The binder covers a patch of an MmcB family DNA repair protein made up of a β-strand bearing two arginines, the glycine-rich loop that follows it, and parts of nearby helices and loops.

Target sequence: MMDTKLTVDEIQIALRNSGIWNKRQDIFIPNLSWGLLDYEADLVIITKSGYLTEVEIKRSWEDFKADFKKNHKHDDPRVYNFHYSVPESILDRVVDFLREKYGAICPSVLGVSETGSIRRYGGGTPHRGGRKLFIEEQLTAARLGCMRVWNLKEKLLKQKAKIHENQRHC

Starting minibinder, 63 residues: MTPAEEAREKYDAYKAGELPGVRPSIEEHKGREYFVFTYPQGDEEFYLLSPSDDDLRELAKAQ

This is the structural model for those sequences.
Amino acid sequence: MMDTKLTVDEIQIALRNSGIWNKRQDIFIPNLSWGLLDYEADLVIITKSGYLTEVEIKRSWEDFKADFKKNHKHDDPRVYNFHYSVPESILDRVVDFLREKYGAICPSVLGVSETGSIRRYGGGTPHRGGRKLFIEEQLTAARLGCMRVWNLKEKLLKQKAKIHENQRHC
Amino acid sequence: MTPAEEAREKYDAYKAGELPGVRPSIEEHKGREYFVFTYPQGDEEFYLLSPSDDDLRELAKAQ
Repeated sequence: MMDTKLTVDEIQIALRNSGIWNKRQDIFIPNLSWGLLDYEADLVIITKSGYLTEVEIKRSWEDFKADFKKNHKHDDPRVYNFHYSVPESILDRVVDFLREKYGAICPSVLGVSETGSIRRYGGGTPHRGGRKLFIEEQLTAARLGCMRVWNLKEKLLKQKAKIHENQRHC
Repeated sequence: MTPAEEAREKYDAYKAGELPGVRPSIEEHKGREYFVFTYPQGDEEFYLLSPSDDDLRELAKAQ
């Protein structure tokens, strides 16, 4: 079962609202589609200085452990930092597991409470040697984020039309 | 880069005035010592310290 009542969307919002990043200056892209990276990312944060953090969102201990089994790729040099986001209830457990597995340098972990508060354990991630994005890469990421906004607006419009049509049957 | 090295970079940014309202401290949790940054909203960042990180411990005391 899930170790949090928060949905992925609610977790993404809590992370964006965190004081750890600058919600007005940093670029936050939920569900970054293929086009910059060779895979889709749950959340990408690009700082004003051009450094990309990838956040992999896990909502349960079982989900987190399954990630290791699938051997996800987190070594792209365009990814400067890599973090896990996990429910606060399993935060210490996840941190202990990663330190045991990787030692002193391991992925950082973001604990998200049921109220949206953030506790980050900085682990000096394996992607610490990644690079600053070129401005063209930052623009590509932002463009993908803008495309997602328009896809959501179209989806919302279709949902409104479907709800209206269903109400006619009543 | 180690957690302590990351904490030092963030501390330098703090001293430069780049982190308004953030408060550095030392905290112990479950027998481990951390350099901690507390944000005005109550969010926290924890950086694990080793026995060799006495320079960071001294920086936290100066606050």

The binder's third strand pairs with target residues Ile118 to Gly122, while its second strand and first helix meet the surrounding surface. All structures and outcomes here are computed, not measured, and real binding may differ. Each step is compared with the baseline, the best design so far.

## Step 1: Glu44→Gln/Tyr47→Phe

On the binder's third strand, Glu44 forms a salt bridge with target Arg119, while Tyr47 hydrogen-bonds to target Arg120 and rests against Gly122. Modeling suggests that the binder roughly retains its affinity, and the baseline stays. Gln44 keeps its backbone pairing and Phe47 still meets target Gly122, but both side-chain links to the arginines disappear. Either they matter little or the substitutions offset each other.

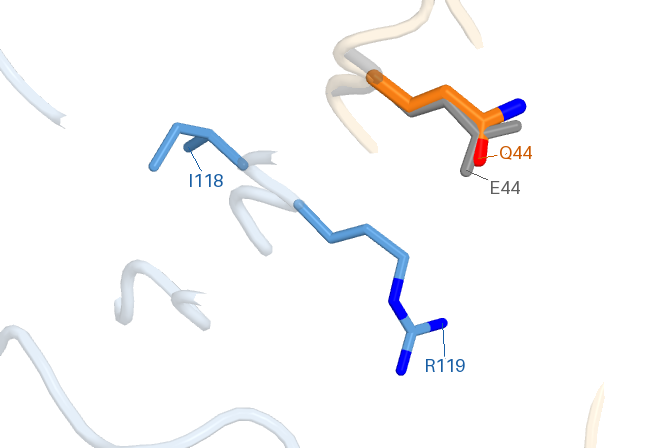
Glu44→Gln, with the old side chain in gray, the new one in orange, and target Ile118 and Arg119 in blue. Dashes in these pictures mark polar contacts in a single prediction; the text goes by what most predictions agree on, which may be fewer bonds.

## Step 2: Tyr47→Asp

A short carboxylate replaces the binder ring that contacts target Arg120 and Gly122. This variant is predicted to bind far less well than the baseline. The model cannot place it reliably, so perhaps a negative charge near the arginine is no substitute for the ring's packing.

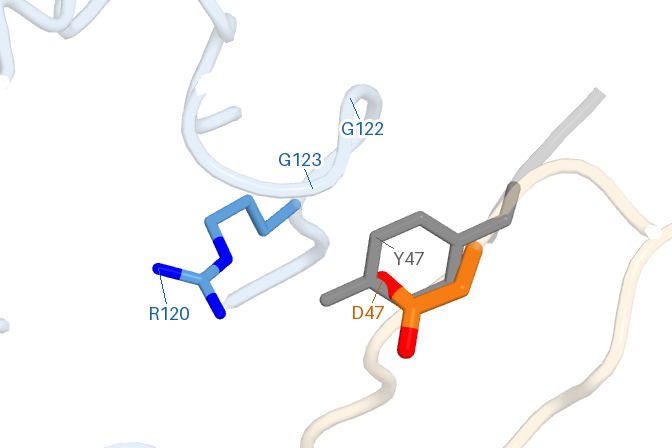
Tyr47→Asp beside target Arg120, Gly122 and Gly123.

## Step 3: Glu45→Arg

Binder Glu45, on the third strand, lies against target Ile20 and forms a salt bridge with Arg120. For the arginine variant, the prediction is much poorer binding. No dependable pose emerges, plausibly because a positive charge now faces target Arg120.

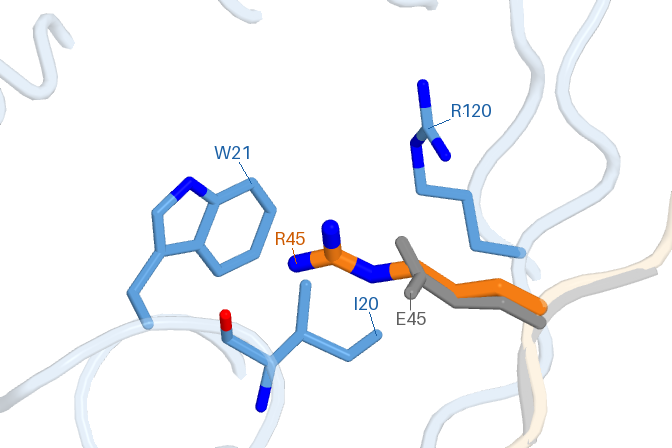
Glu45→Arg overlaid on the baseline pose, with target Ile20, Trp21 and Arg120.

## Step 4: Arg32→Pro

Arg32, on the binder's second strand, pairs with target Asp96 but also sits near the like-charged Arg99. Our model estimates that proline diminishes binding. Pro32 makes no lasting contact, and binder Glu6 loses its salt bridge to target Arg120. Besides removing a charge pair, proline may distort the strand.

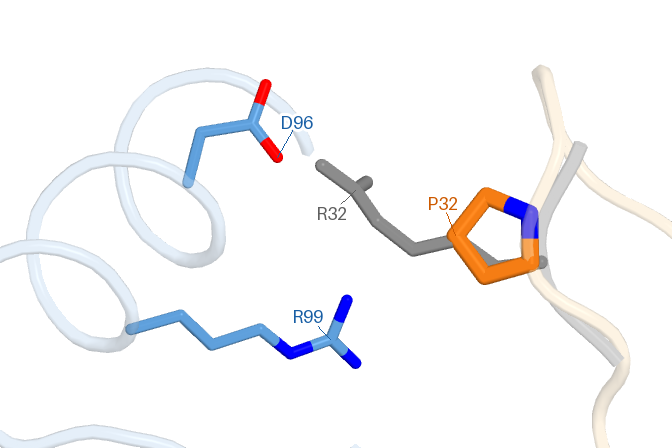
Arg32→Pro with target Asp96 and Arg99.

## Step 5: Glu6→Tyr

From the binder's first helix, Glu6 forms a salt bridge with target Arg120. Once tyrosine is introduced, the modeled interaction weakens sharply. Tyr6 leans on target Gly124, binder Pro3 leaves target Gly123, and binder Lys10 comes near target Arg120. Trading attraction for repulsion there probably contributes.

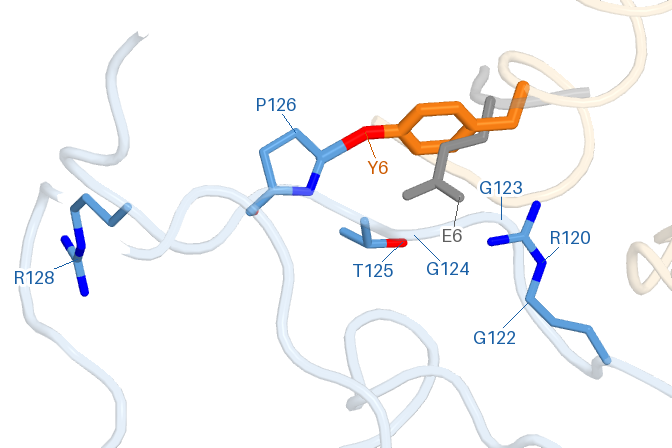
Glu6→Tyr beside target Arg120 and the loop from Gly122 to Pro126.

## Step 6: Glu45→Lys

Lysine replaces the binder glutamate that touches target Ile20 and pairs with Arg120. Modeling suggests a large loss of affinity. As with arginine, the binder's placement becomes uncertain, supporting the inference that a positive charge does not suit this position.

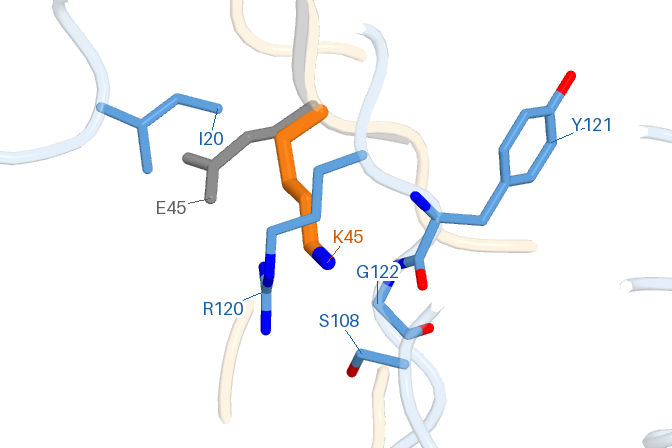
Glu45→Lys overlaid on the baseline pose, near target Ile20, Ser108 and Arg120.

## Step 7: Phe46→Leu/Ser50→Ala

Binder Phe46, on the third strand, lies across target Arg119 and Tyr121 and makes backbone hydrogen bonds with Arg120 and Gly122. Binder Ser50, in a loop, has no persistent contact. Carrying both substitutions, the binder is predicted to outperform the baseline, and it becomes the new one.

Leu46 keeps the backbone bonds and the contact with target Tyr121, while Ala50 stays off the interface. Binder Lys30 adds packing against target Asp92, and binder Asp43 loses a hydrogen bond to target Ser18. These contacts do not clearly explain the gain, and neither substitution can be credited alone.

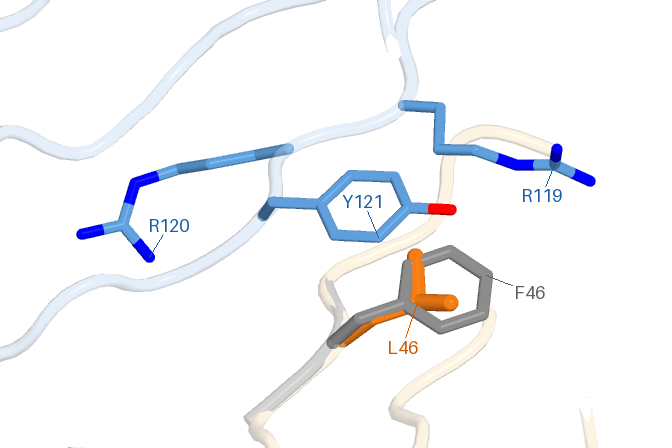
Phe46→Leu with target Arg119, Arg120 and Tyr121.

## Step 8: Glu6→Thr

In the new baseline, binder Glu6 touches target Gly124 and hydrogen-bonds to both the backbone and side chain of Thr125. The threonine variant is expected to bind much worse. Thr6 only grazes target Gly123, and binder Lys10 approaches target Arg120. Threonine seems too short to make glutamate's contacts.

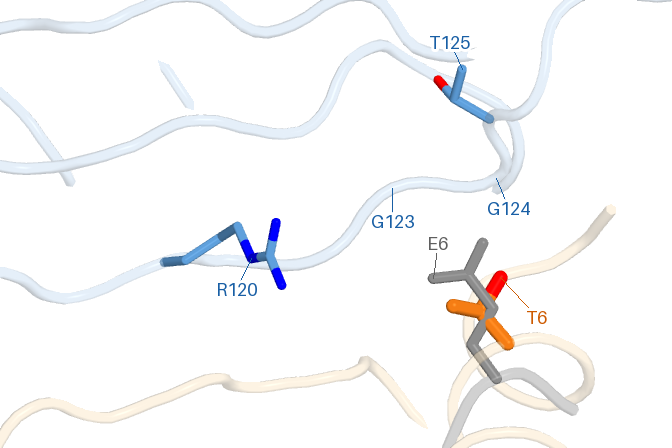
Glu6→Thr with target Arg120 and Gly123 to Thr125.

## Step 9: Glu6→Gln

Glutamine keeps the length of binder Glu6 but replaces the carboxylate that bonds to target Thr125 with an amide. Our model estimates that this greatly reduces binding. Gln6 bonds instead to the backbone of target Gly123, suggesting that reach without the charge is insufficient.

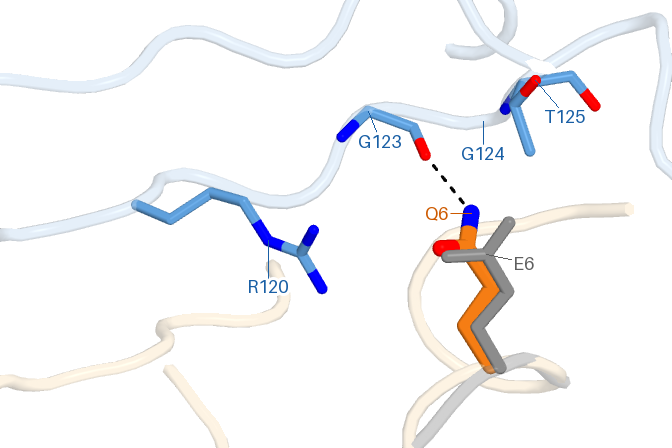
Glu6→Gln with target Arg120 and Gly123 to Thr125.

## Step 10: Pro3→His/Tyr34→Met

Pro3, in the binder's first helix, sits against target Gly123 and Gly124. Tyr34, on its second strand, contacts target Tyr121 and Arg99, hydrogen-bonding to the latter. Once both are replaced, the predicted interaction is far weaker.

His3 touches target Gly122 and Gly123 and bonds to the Gly122 backbone, while Met34 keeps only target Tyr121. Binder Met1 and Glu6 lose their hydrogen bonds to target Thr125. Either substitution could be responsible.

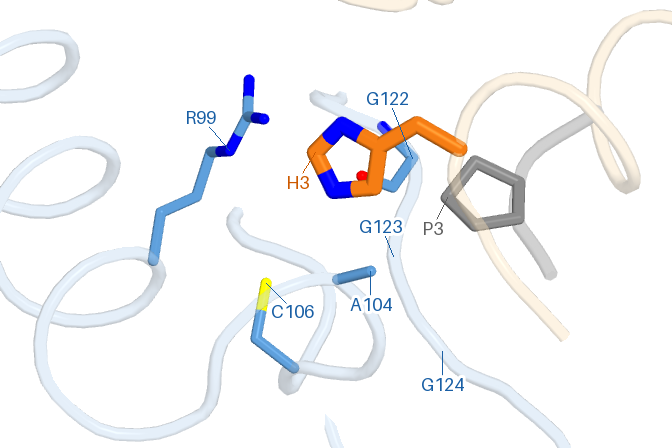
Pro3→His near target Ala104, Cys106 and Gly122 to Gly124.

## Step 11: Leu46→Thr

Binder Leu46 pairs with the target strand and rests on its Tyr121. Modeling suggests that threonine costs much of the affinity. No reliable complex results. Although threonine generally suits strands, it may be too small and polar to cover the tyrosine.

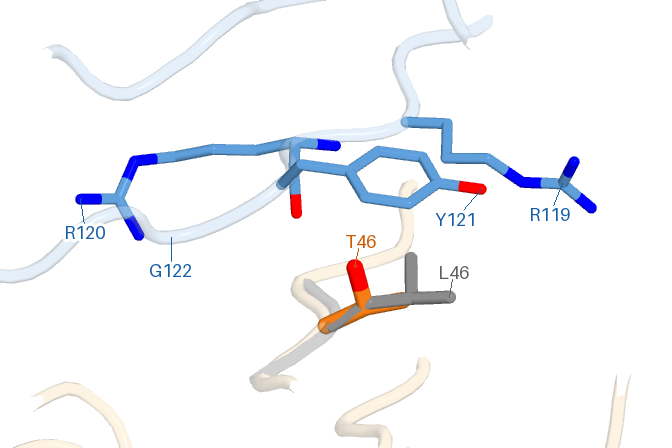
Leu46→Thr overlaid on the baseline pose, with target Arg119 to Gly122.

## Step 12: Tyr39→Thr

Tyr39, on the binder's second strand, covers target Gly19 and Ile20. With threonine, the binder underperforms the baseline in predicted binding. Thr39 reaches only Gly19, binder Lys30 loses its packing against target Asp92, and binder Glu6 gains contacts with target Gly123. Uncovering the hydrophobic Ile20 is a likely cost.

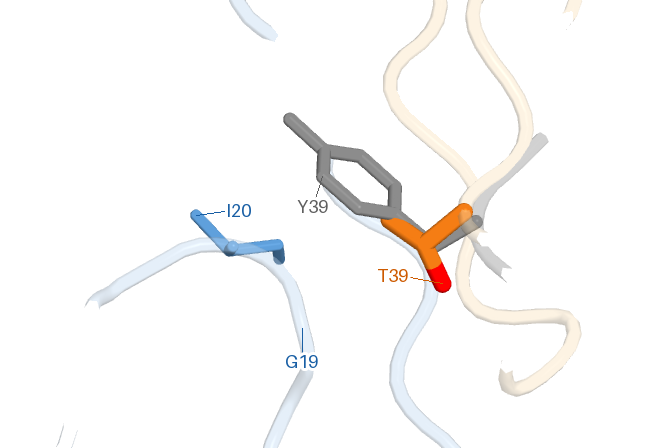
Tyr39→Thr with target Gly19 and Ile20.

## Step 13: Tyr34→Phe/Leu46→Ile

Both binder residues touch target Tyr121, and Tyr34 also hydrogen-bonds to target Arg99. The computed result for this pair is far worse binding. Phe34 loses Arg99, Ile46 adds contact with target Arg119, and the binder shifts, with its Glu6 letting go of target Thr125. The missing hydroxyl, isoleucine's branching near the backbone, or both may be the cause.

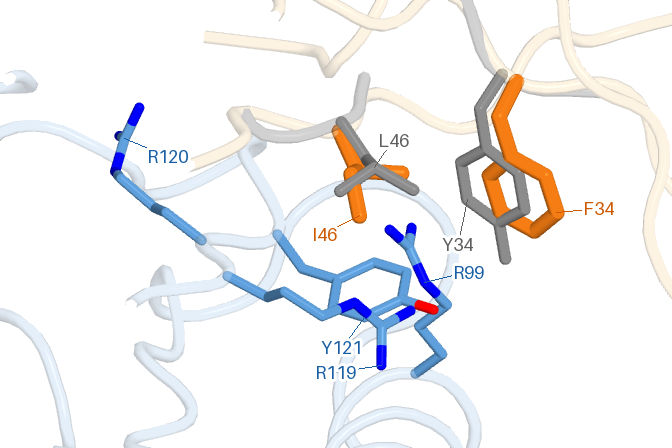
Tyr34→Phe/Leu46→Ile with target Arg99 and Arg119 to Tyr121.

## Step 14: Lys30→Arg/Asp43→Tyr

Lys30, in a binder loop, forms a salt bridge with target Asp92. Asp43, on the binder's third strand, hydrogen-bonds to the backbone of target Gly19 and Ile118. Our model estimates a steep drop in binding and settles on no clear pose. Arginine conserves the charge, so fitting tyrosine into a small polar site looks more disruptive, but neither is tested alone.

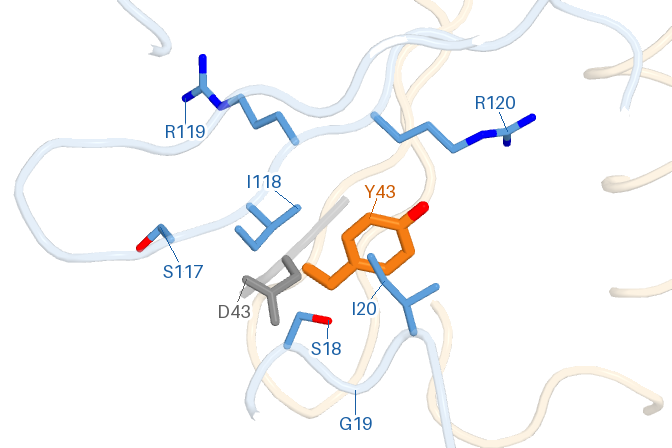
Asp43→Tyr among target Ser18 to Ile20 and Ser117 to Arg120.

## Step 15: Glu6→Arg/Glu44→Met

Binder Glu6 bonds to target Thr125, and binder Glu44 pairs with target Arg119. Once both substitutions are introduced, the modeled interaction weakens greatly. Arg6 bonds to the backbone of target Gly123 and Gly124, Met44 keeps only its backbone pairing, and binder Tyr47 loses its bond to target Arg120. Removing two acids and adding a base probably suits this arginine-rich surface poorly.

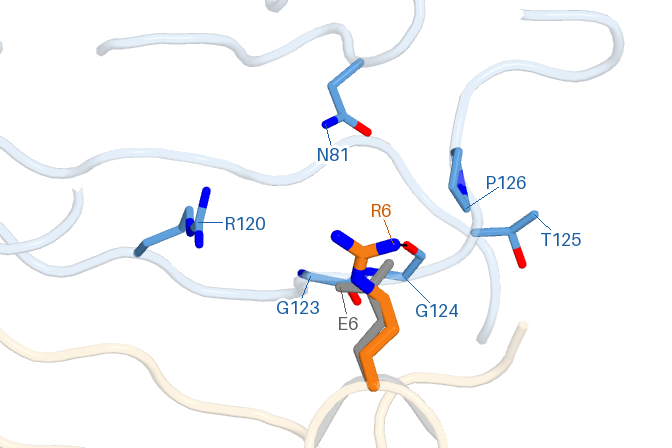
Glu6→Arg near target Arg120 and Gly123 to Pro126.

## Step 16: Tyr47→Phe

Binder Tyr47 rests on target Gly122, and this substitution removes only the hydroxyl that bonds to target Arg120. Modeling suggests that the binder gains affinity, and the variant becomes the baseline.

Phe47 stays against Gly122, binder Thr2 now touches target Ile105, and binder Glu6 exchanges its bonds with target Thr125 for a salt bridge with Arg120. Losing the hydroxyl may let the binder's N-terminal end settle better. Step 1 includes the same substitution without a gain, but alongside Glu44→Gln and on a different baseline.

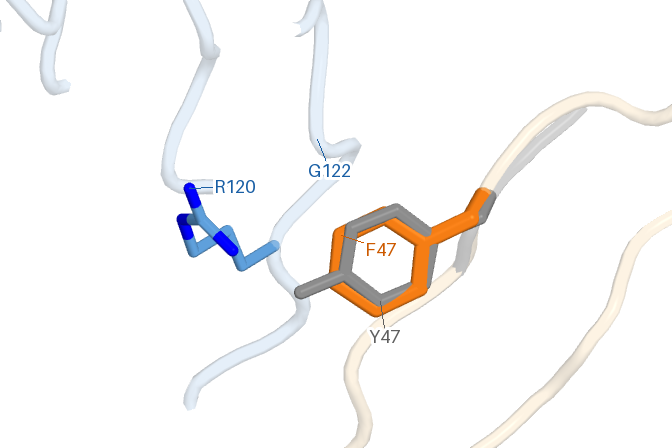
Tyr47→Phe with target Arg120 and Gly122.

## Step 17: Pro3→Asn/Tyr39→Leu

Binder Pro3 now lies along target Gly122 to Gly124, and binder Tyr39 covers target Gly19 and Ile20. The doubly substituted binder is predicted to fall far short of the baseline. Its position is too uncertain to assign contacts, though losing either ring could loosen the packing against these glycines.

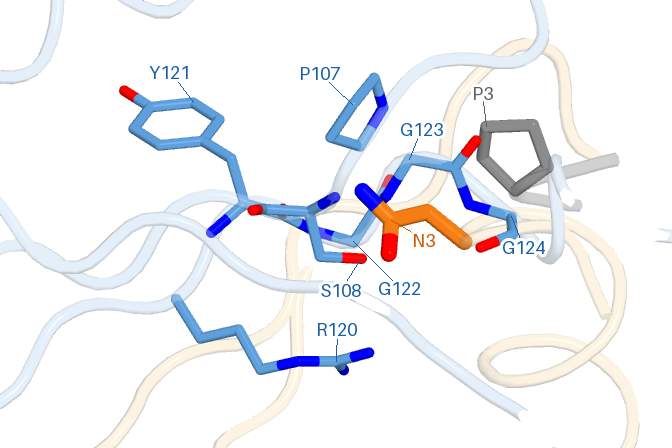
Pro3→Asn overlaid on the baseline pose, near target Pro107, Ser108 and Arg120 to Gly124.

## The best design

The design from step 16 carries Phe46→Leu/Tyr47→Phe/Ser50→Ala. It is predicted to bind better than the starting design, with a confidently modeled interface.

Its sequence: MTPAEEAREKYDAYKAGELPGVRPSIEEHKGREYFVFTYPQGDEELFLLAPSDDDLRELAKAQ

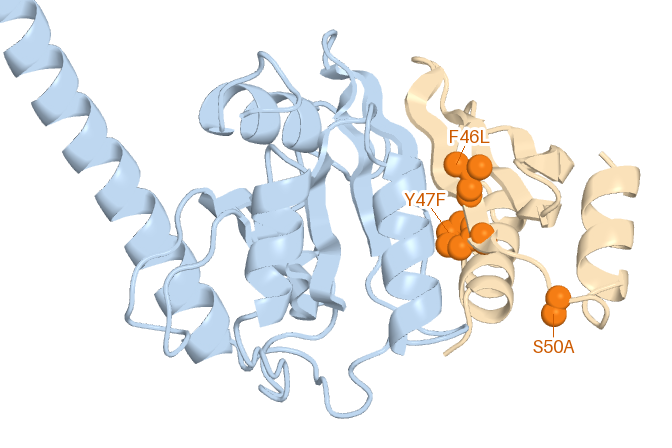
The whole complex, with the target in pale blue, the binder in pale orange, and side chains changed from the start as orange spheres.

The predictions favor a binder strand paired with target Ile118 to Gly122, with acidic side chains around the target's arginines. Binder Glu6 and Glu45, both facing target Arg120, have the clearest support. Along that strand, the favored binder has leucine at 46 against target Tyr121 and an aromatic ring at 47, preferably phenylalanine, over target Gly122.

Around this core, the model prefers binder Tyr39 over target Ile20 and binder Arg32 opposite target Asp96. Binder Pro3, Lys30, Tyr34, Asp43 and Glu44 are reasonable to keep, though each is changed only as part of a pair. On the binder, the predictions argue against positive charge at 45, replacing glutamate at 6 even with glutamine, proline at 32, and small polar side chains at 39, 46 or 47.